Designing a nanobody against FliT

The target is the flagellar protein FliT from Alteromonadaceae: MKKNELNHALTPEPLRSINQEIAELLEQEDDGQKYAQLLGLVESRDNIIQSHLNALDGEPRRHFAEQELEVNNRLMEMAQSLLKSAKQDVTQFVRSQAAIKKYK

The starting nanobody, numbered sequentially along its chain, is: EVQLQASGGGLVQAGGSLRLSCAASGSLALLDSVAWYRQSPGKERELVAKSTDGSTSYADSVKGRFTISNDAAKNTVDLQMNSLKPEDTAVYYCNAEPFQVFFLSPQRGDVWGQGTQVTVSS

Folding the sequences together gives this model.
């Protein structure tokens, strides 16, 4: 079983697929050309999460949101690790994502 | 995006009651927590009451007198203030922390409502 901390029991299929693509991208060597791909994947991910939240209500919506909060924190940690190991010229990505700095 | 608007402040006699209301423009179900803060002149802003997923907490100075509650019909988080004292005089602010479930979130941080003045006369 692949160790993909971005997926959980409630992760819908489209989100699972995107999370797997993100995990693969983060494992590859990154020379800065991968940042555009990451941006596209996380944008699609956010859209899928929003659509799924809109289809839920009440306790199921809140429960899914709580799970996704933890997933997003882990994604920020994974992305921050990648940025440190690749190029230090990613200040613009970090500023536009803000999230990496805020999950201290 | 969630936006907050606080209302319900005013002038009241000691021992009286007031109900503050914090209206959310988005769904309250997307908020991790909602809180009320207050700030008296010359003092730092202090947490008064906080609600997270049905769990509530209060500052010692207001326990038993204030109640934070969720009104799903109005999509508001309210602060019922009873047995008011002159020392409760302050500007009251509501605050919310949305679930940070999106990686490309816009400018992140607490969402604050405008303050509403509560004045308790002797």
């Amino acid at each position: 079983m692949k160790k993909n901390e971005l997926n959980h029991a409630l992760t819908p299929e489209p989100l699972r697929s995107i999370n797997q693509e993100i995990a693969e991208l983060l494992e590859q060597e990154d020379d800065g050309q991968k940042y555009a791909q990451l941006l596209g994947l996380v944008e699609s991910r956010d859209n899928i999460i929003q659509s799924h939240l809109n289809a839920l209500d009440g306790e199921p919506r809140r429960h899914f949101a709580e799970q996704e909060l933890e997933v997003n924190n882990r994604l920020m940690e994974m992305a921050q690790s990648l940025l440190k190991s690749a190029k230090q010229d990613v200040t613009q990505f970090v500023r536009s994502q803000a999230a990496i700095k805020k999950y201290k | 995006e969630v936006q907050l608007q606080a209302s319900g402040g005013g002038l009241v006699q000691a021992g009286g009651s007031l109900r503050l209301s914090c209206a959310a423009s988005g769904s309250l179900a997307l908020l991790d927590s909602v809180a009320w803060y207050r700030q008296s002149p010359g003092k730092e802003r202090e947490l008064v009451a906080k609600s997270t997923d049905g769990s509530t907490s209060y500052a010692d100075s207001v326990k038993g007198r204030f109640t934070i509650s969720n009104d799903a019909a109005k999509n508001t988080v309210d602060l019922q203030m009873n047995s008011l004292k002159p020392e409760d005089t302050a500007v009251y602010y509501c605050n919310a922390e949305p679930f940070q479930v999106f990686f490309l979130s816009p400018q992140r941080g607490d969402v604050w409502g405008q303050g509403t003045q509560v004045t308790v006369s002797s």

Every structure and binding outcome here is computed rather than measured.

Problem: How does putting tyrosines in place of the binder's Leu28 and Asp32 change binding?

Solution: It boosts predicted binding, and this candidate becomes the parent for further substitutions. The starting nanobody has no reliable pose, whereas now Tyr28 and Tyr32, in its CDR1 loop, graze target Gln50 and Leu69 respectively. Such light contacts hardly explain the gain.

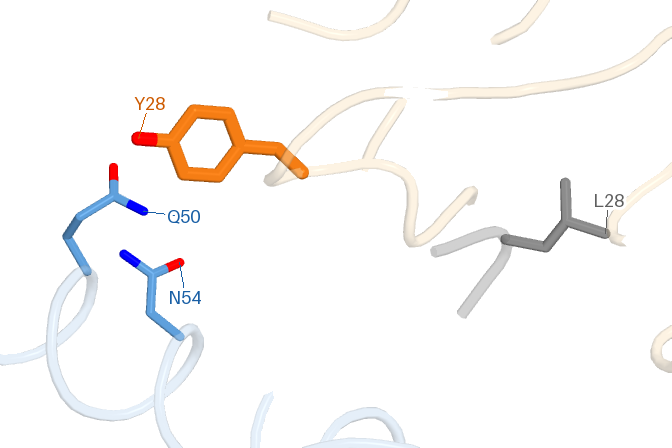
Tyrosine (orange) in place of Leu28 (gray, overlaid on the new pose), with target Gln50 and Asn54 (blue). Throughout, dashed lines are the polar contacts of just the one model drawn; only those that persist from model to model count as bonds in the text.

Problem: With glutamate in place of Tyr28, phenylalanine in place of Leu31 and leucine in place of Phe103, how well does the nanobody bind?

Solution: Less well, the prediction says, with no convincing pose. The two CDR1 residues only brush the target in the parent, but Phe103, in CDR3, rests against target Val42, Leu75, Met76 and Phe93. Leucine may fill that hydrophobic patch poorly, though its effect is not isolated.

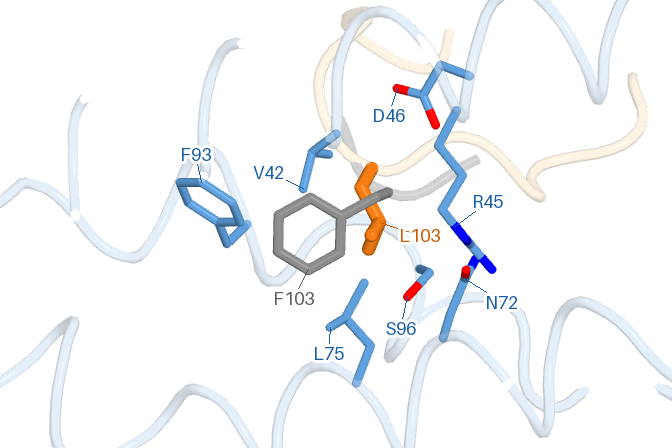
Leucine in place of Phe103, with target Val42, Leu75 and Phe93.

Problem: Would histidine in place of Val101 be worth keeping?

Solution: No, predicted binding declines sharply. This CDR3 valine nestles against target Ala65, Glu68 and Leu69. Histidine leaves no dependable pose, probably because its larger, polar ring fits that spot badly.

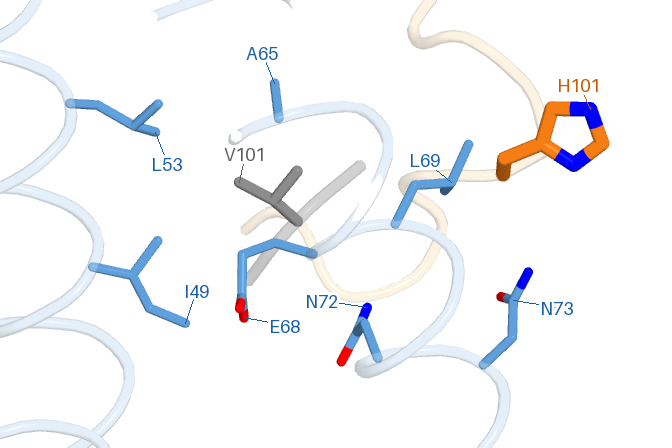
Histidine in place of Val101, overlaid on the parent's pose, with target Ala65, Glu68 and Leu69.

Problem: Might a candidate with tryptophan in place of Tyr28 and arginine in place of Phe103 bind more poorly?

Solution: Yes, far poorer binding is expected, and the pose becomes uncertain. Burying a charge in Phe103's hydrophobic surroundings is a plausible cause, although the larger CDR1 ring could contribute.

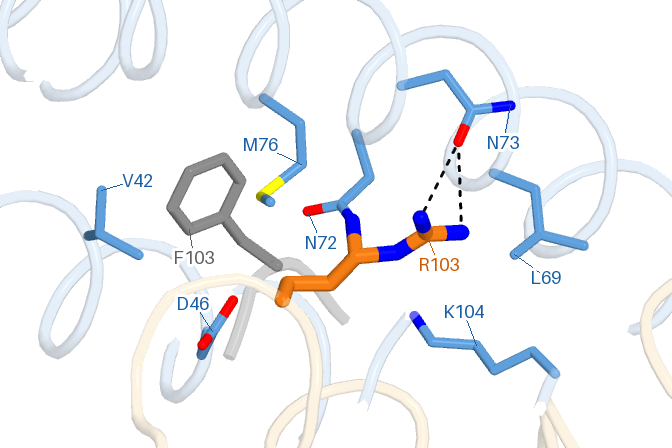
Arginine in place of Phe103, with target Val42, Asp46 and Met76.

Problem: Does alanine in place of Gln100 make a tighter or looser binder than the parent?

Solution: Much looser, by prediction, with no settled pose. The CDR3 glutamine makes a backbone hydrogen bond to target Asn72. Alanine could do the same, so the contacts do not explain the loss.

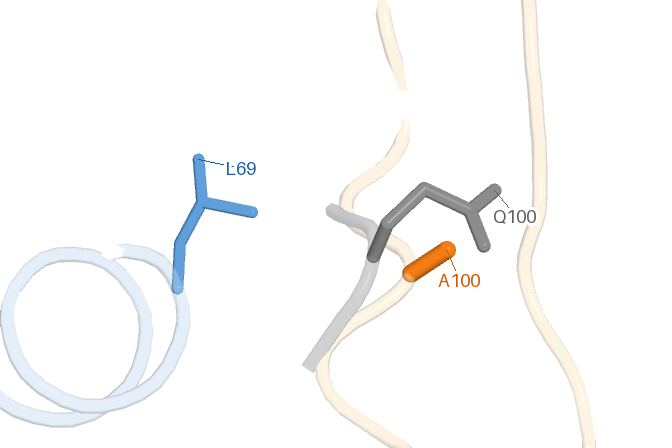
Alanine in place of Gln100, with target Leu69.

Problem: How do glutamines in place of Ser27 and Tyr32 change binding?

Solution: They leave predicted binding about as it is, and the parent stays. The pose shifts, and Gln27 hydrogen-bonds to target Gln50 and meets target Asn54, where serine had no lasting partner. Gln32 grazes target Leu69 as tyrosine did. Extra contacts need not bring a gain.

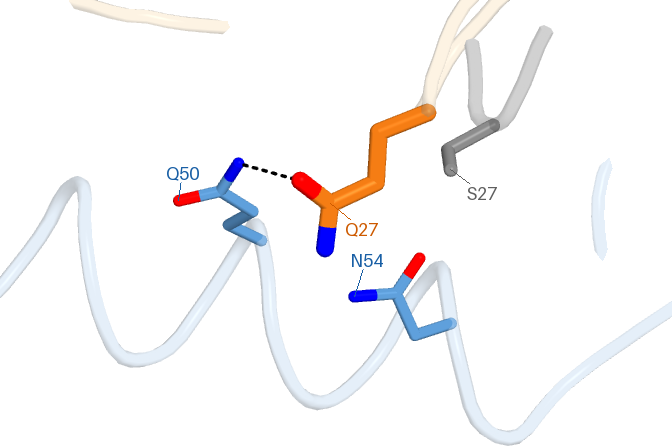
Glutamine in place of Ser27, with target Gln50 and Asn54.

Problem: With proline in place of Phe99, phenylalanine in place of Leu104 and asparagine in place of Pro106, how well does the nanobody bind?

Solution: Less well in the model, with no clear pose. In the parent's CDR3, Phe99 covers target Ala65, Glu66 and Leu69, Leu104 meets target Leu39, Val42 and Glu43, and Pro106 has no consistent partner. Disturbed packing or a loop reshaped by the proline changes could be responsible.

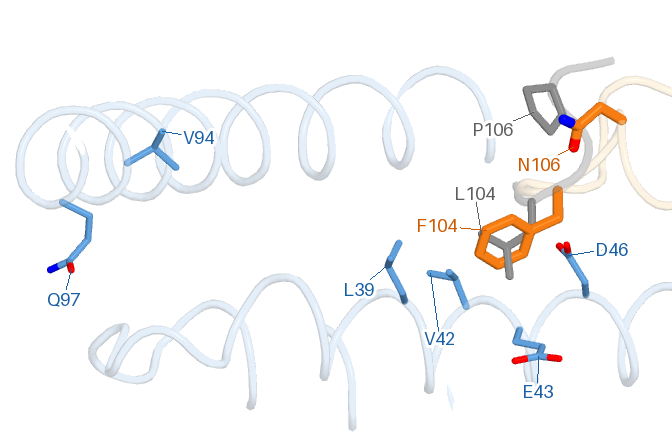
Phenylalanine in place of Leu104 and asparagine in place of Pro106, with target Leu39, Val42 and Gln97.

Problem: Would tryptophan in place of Asp53, with methionine in place of Leu104, be worth adopting?

Solution: No, computed binding falls steeply and no trustworthy pose remains. Asp53, in CDR2, lies near the similarly charged target Glu66. Any relief of that repulsion may be outweighed by tryptophan's bulk or the loss of leucine's branched shape.

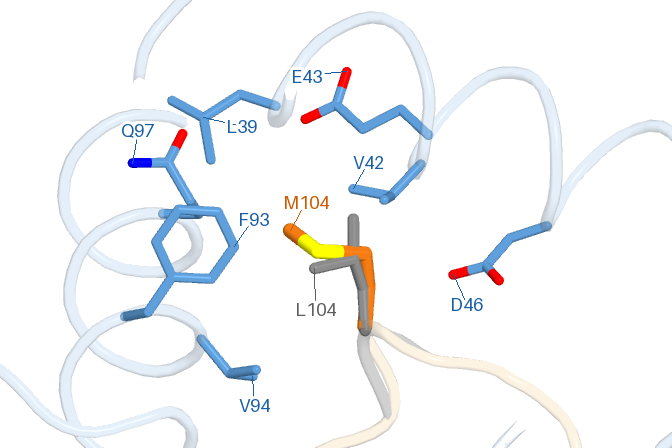
Methionine in place of Leu104, with target Leu39, Val42 and Glu43.

Problem: Might tryptophan in place of Tyr32, threonine in place of Phe103 and valine in place of Leu104 weaken binding?

Solution: Yes, much weaker binding is expected, without a definite pose. Both CDR3 residues supply hydrophobic packing and backbone hydrogen bonds to target Asp46. Shorter side chains may leave gaps, though the tryptophan could also matter.

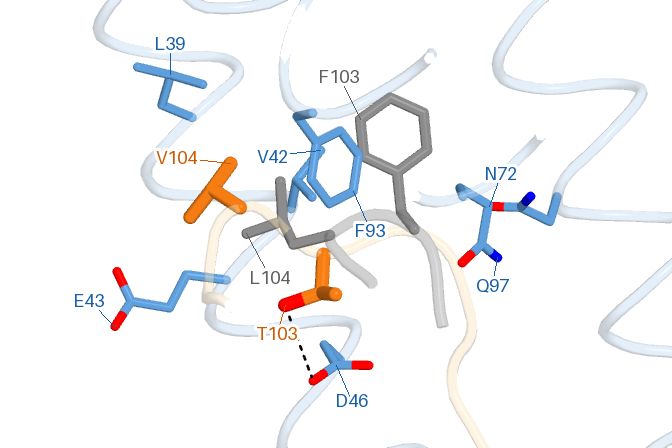
Threonine in place of Phe103 and valine in place of Leu104, with target Val42, Asp46 and Phe93.

Problem: Is binding tighter or looser with aspartate in place of Ser33, tyrosine in place of Phe99 and leucine in place of Phe102?

Solution: Much tighter, by prediction, and this becomes the parent. Binder position 33 has no lasting contact before or after. Tyr99 keeps only target Leu69, while Leu102 keeps target Asp46 and Ile49 but gives up target Gln50. The pose shifts, and binder positions 100 and 102 lose their backbone bonds to target Asn72. In exchange, binder Tyr28 settles against target Arg61 and Ala65, and binder Leu30 reaches target Glu66. Better seating of CDR1 may explain the gain, but no single substitution can take the credit.

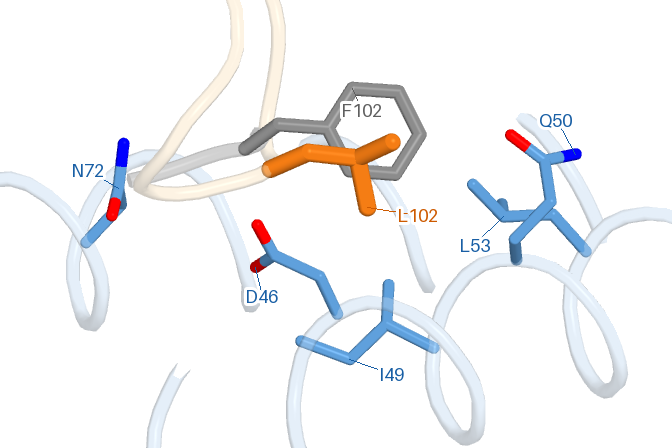
Leucine in place of Phe102, with target Asp46, Ile49 and Gln50.

Problem: How does asparagine in place of Gln107 change binding?

Solution: It leaves modelled binding about the same and is not kept. This CDR3 glutamine has no regular partner, and asparagine only skims target Arg95 and Ser96.

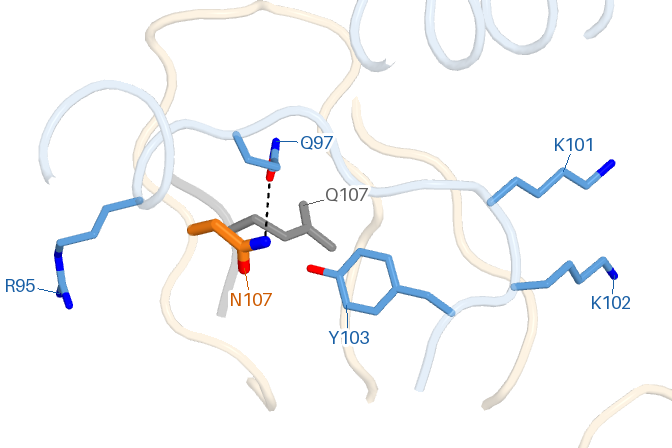
Asparagine in place of Gln107, with target Arg95 and Gln97.

Problem: With isoleucine in place of Tyr28 and aspartate in place of Gln107, how well does the nanobody bind?

Solution: Far less well, the model suggests. As the pose moves, binder residue 28 trades target Arg61 and Ala65 for target Leu53, and Asp107 brushes target Arg95. A new salt bridge from binder Asp33 to target Lys102 apparently cannot compensate.

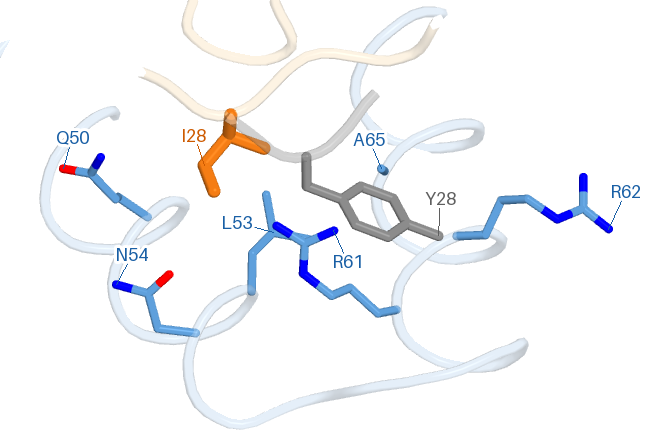
Isoleucine in place of Tyr28, with target Leu53, Arg61 and Ala65.

Problem: Would proline in place of Tyr28 be worth keeping?

Solution: No, predicted binding drops sharply. Residue 28 again moves to target Leu53, binder Leu30 loses target Glu66 and Leu69, and the binder's framework Asn75 loses its hydrogen bond to target Arg62. Tyrosine's ring seems to help seat CDR1, though proline's rigid backbone may also interfere.

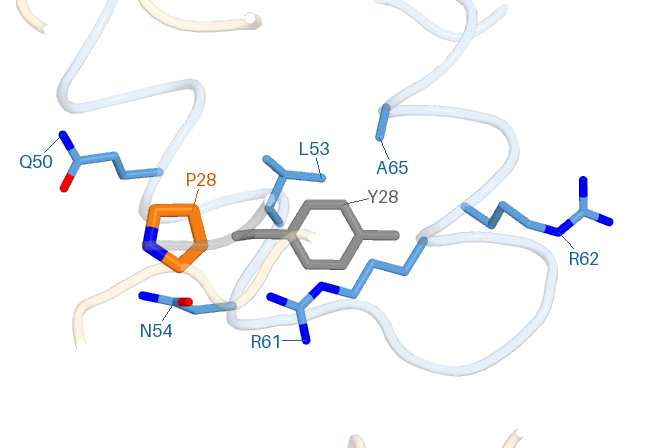
Proline in place of Tyr28, with target Leu53, Arg61 and Ala65.

Problem: Might tryptophan in place of Ser105 make a poorer binder?

Solution: Yes, far poorer binding is expected. Unlike the CDR3 serine, which has no steady partner, tryptophan leans on target Asp46 and Lys101. But the pose shifts, pulling binder Tyr28 off target Arg61 and Ala65, and binder Leu30 off target Glu66. The bulky ring appears to gain contacts at CDR1's expense.

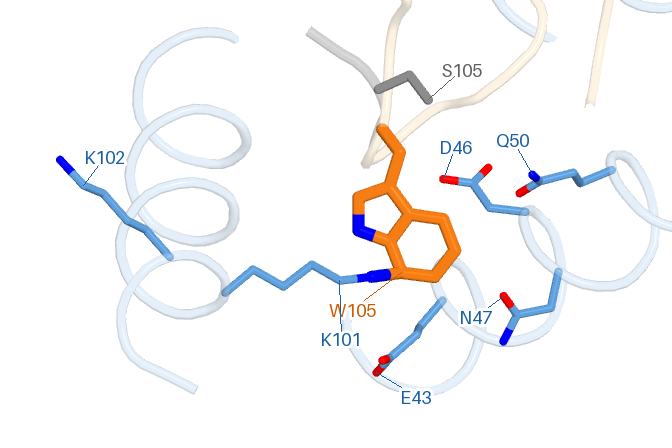
Tryptophan in place of Ser105, with target Asp46 and Lys101.

Problem: Does lysine in place of Tyr99 make a tighter or looser binder?

Solution: Much looser, as computed, with no reliable pose. Tyrosine lies against target Leu69, a hydrophobic partner that probably suits a ring better than a flexible, charged side chain.

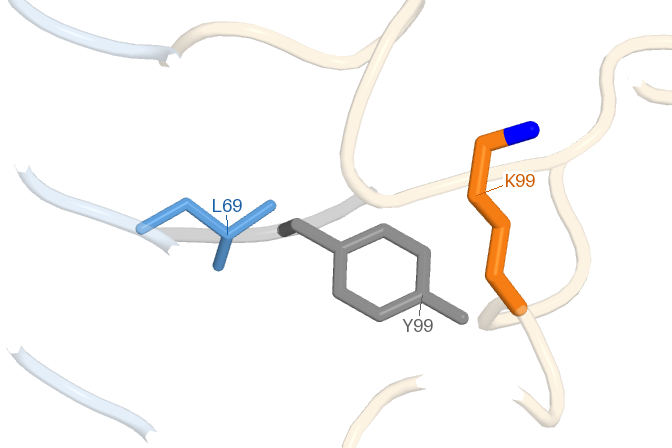
Lysine in place of Tyr99, overlaid on the parent's pose, with target Leu69.

Problem: How do isoleucine in place of Tyr28 and phenylalanine in place of Leu30 change binding?

Solution: They erode predicted binding severely. Leu30 fits among target Arg62, Ala65, Glu66 and Leu69. In the shifted pose, Phe30 meets target Leu53, Arg61 and Ala65, while Ile28 merely grazes target Gln50. Either substitution could unseat CDR1.

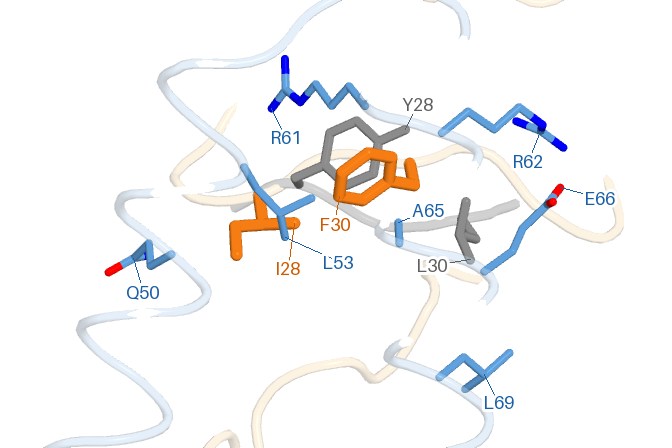
Isoleucine in place of Tyr28 and phenylalanine in place of Leu30, with target Leu53, Arg61 and Ala65.

Problem: With leucines in place of Tyr28 and Phe103, and threonine in place of Leu102, how well does the nanobody bind?

Solution: Far less well in the prediction, which finds no firm pose. Two contacting rings disappear, and a smaller, polar residue replaces the leucine beside target Ile49. Any of these could contribute.

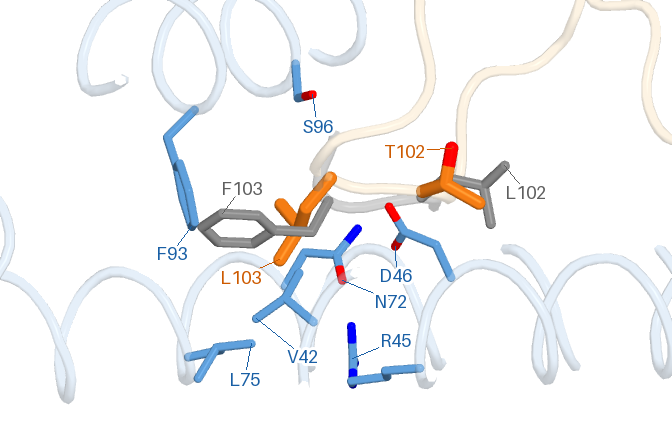
Threonine in place of Leu102 and leucine in place of Phe103, with target Val42, Asp46 and Leu75.

Problem: Would threonine in place of Ser105 be worth keeping?

Solution: Yes, predicted binding improves, and the substitution stays. Threonine adds only a methyl group, and neither residue touches the target consistently, so the contacts leave this gain unexplained.

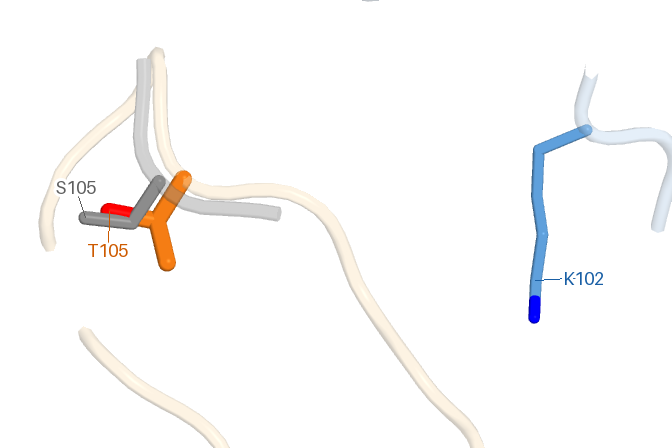
Threonine in place of Ser105, with target Lys102.

The best design carries Tyr28, Tyr32, Asp33, Tyr99, Leu102 and Thr105. It has a confidently modelled interface and is predicted to bind far better than the start: EVQLQASGGGLVQAGGSLRLSCAASGSYALLYDVAWYRQSPGKERELVAKSTDGSTSYADSVKGRFTISNDAAKNTVDLQMNSLKPEDTAVYYCNAEPYQVLFLTPQRGDVWGQGTQVTVSS

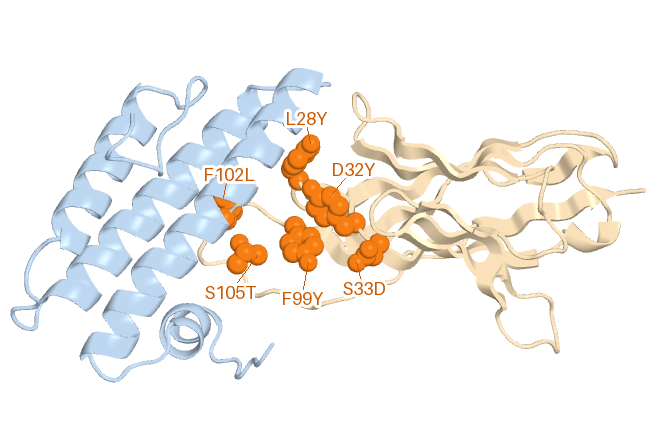
The final complex, with the target pale blue, the binder pale orange and the substituted side chains as orange spheres.

Against FliT, the predictions favor a hydrophobic CDR3 stretch lying along the target's helices. Compact Val101 sits by target Ala65 and Leu69, Leu102 by target Ile49, aromatic Phe103 among target Val42, Leu75, Met76 and Phe93, and Leu104 by target Val42 and Glu43. Binder residues 103 and 104 also make backbone hydrogen bonds to target Asp46.

They also favor a second foothold, between target Arg61 and Leu69, formed by the binder's aromatic Tyr28 and Tyr99, aliphatic Leu30 and hydrogen-bonding Asn75. In the binder, they argue against positive charge at 99, histidine at 101, alanine at 100, a bulky ring at 105 and losing Tyr28. Every candidate that replaces Phe103 or Leu104 also fares worse, though always alongside other substitutions.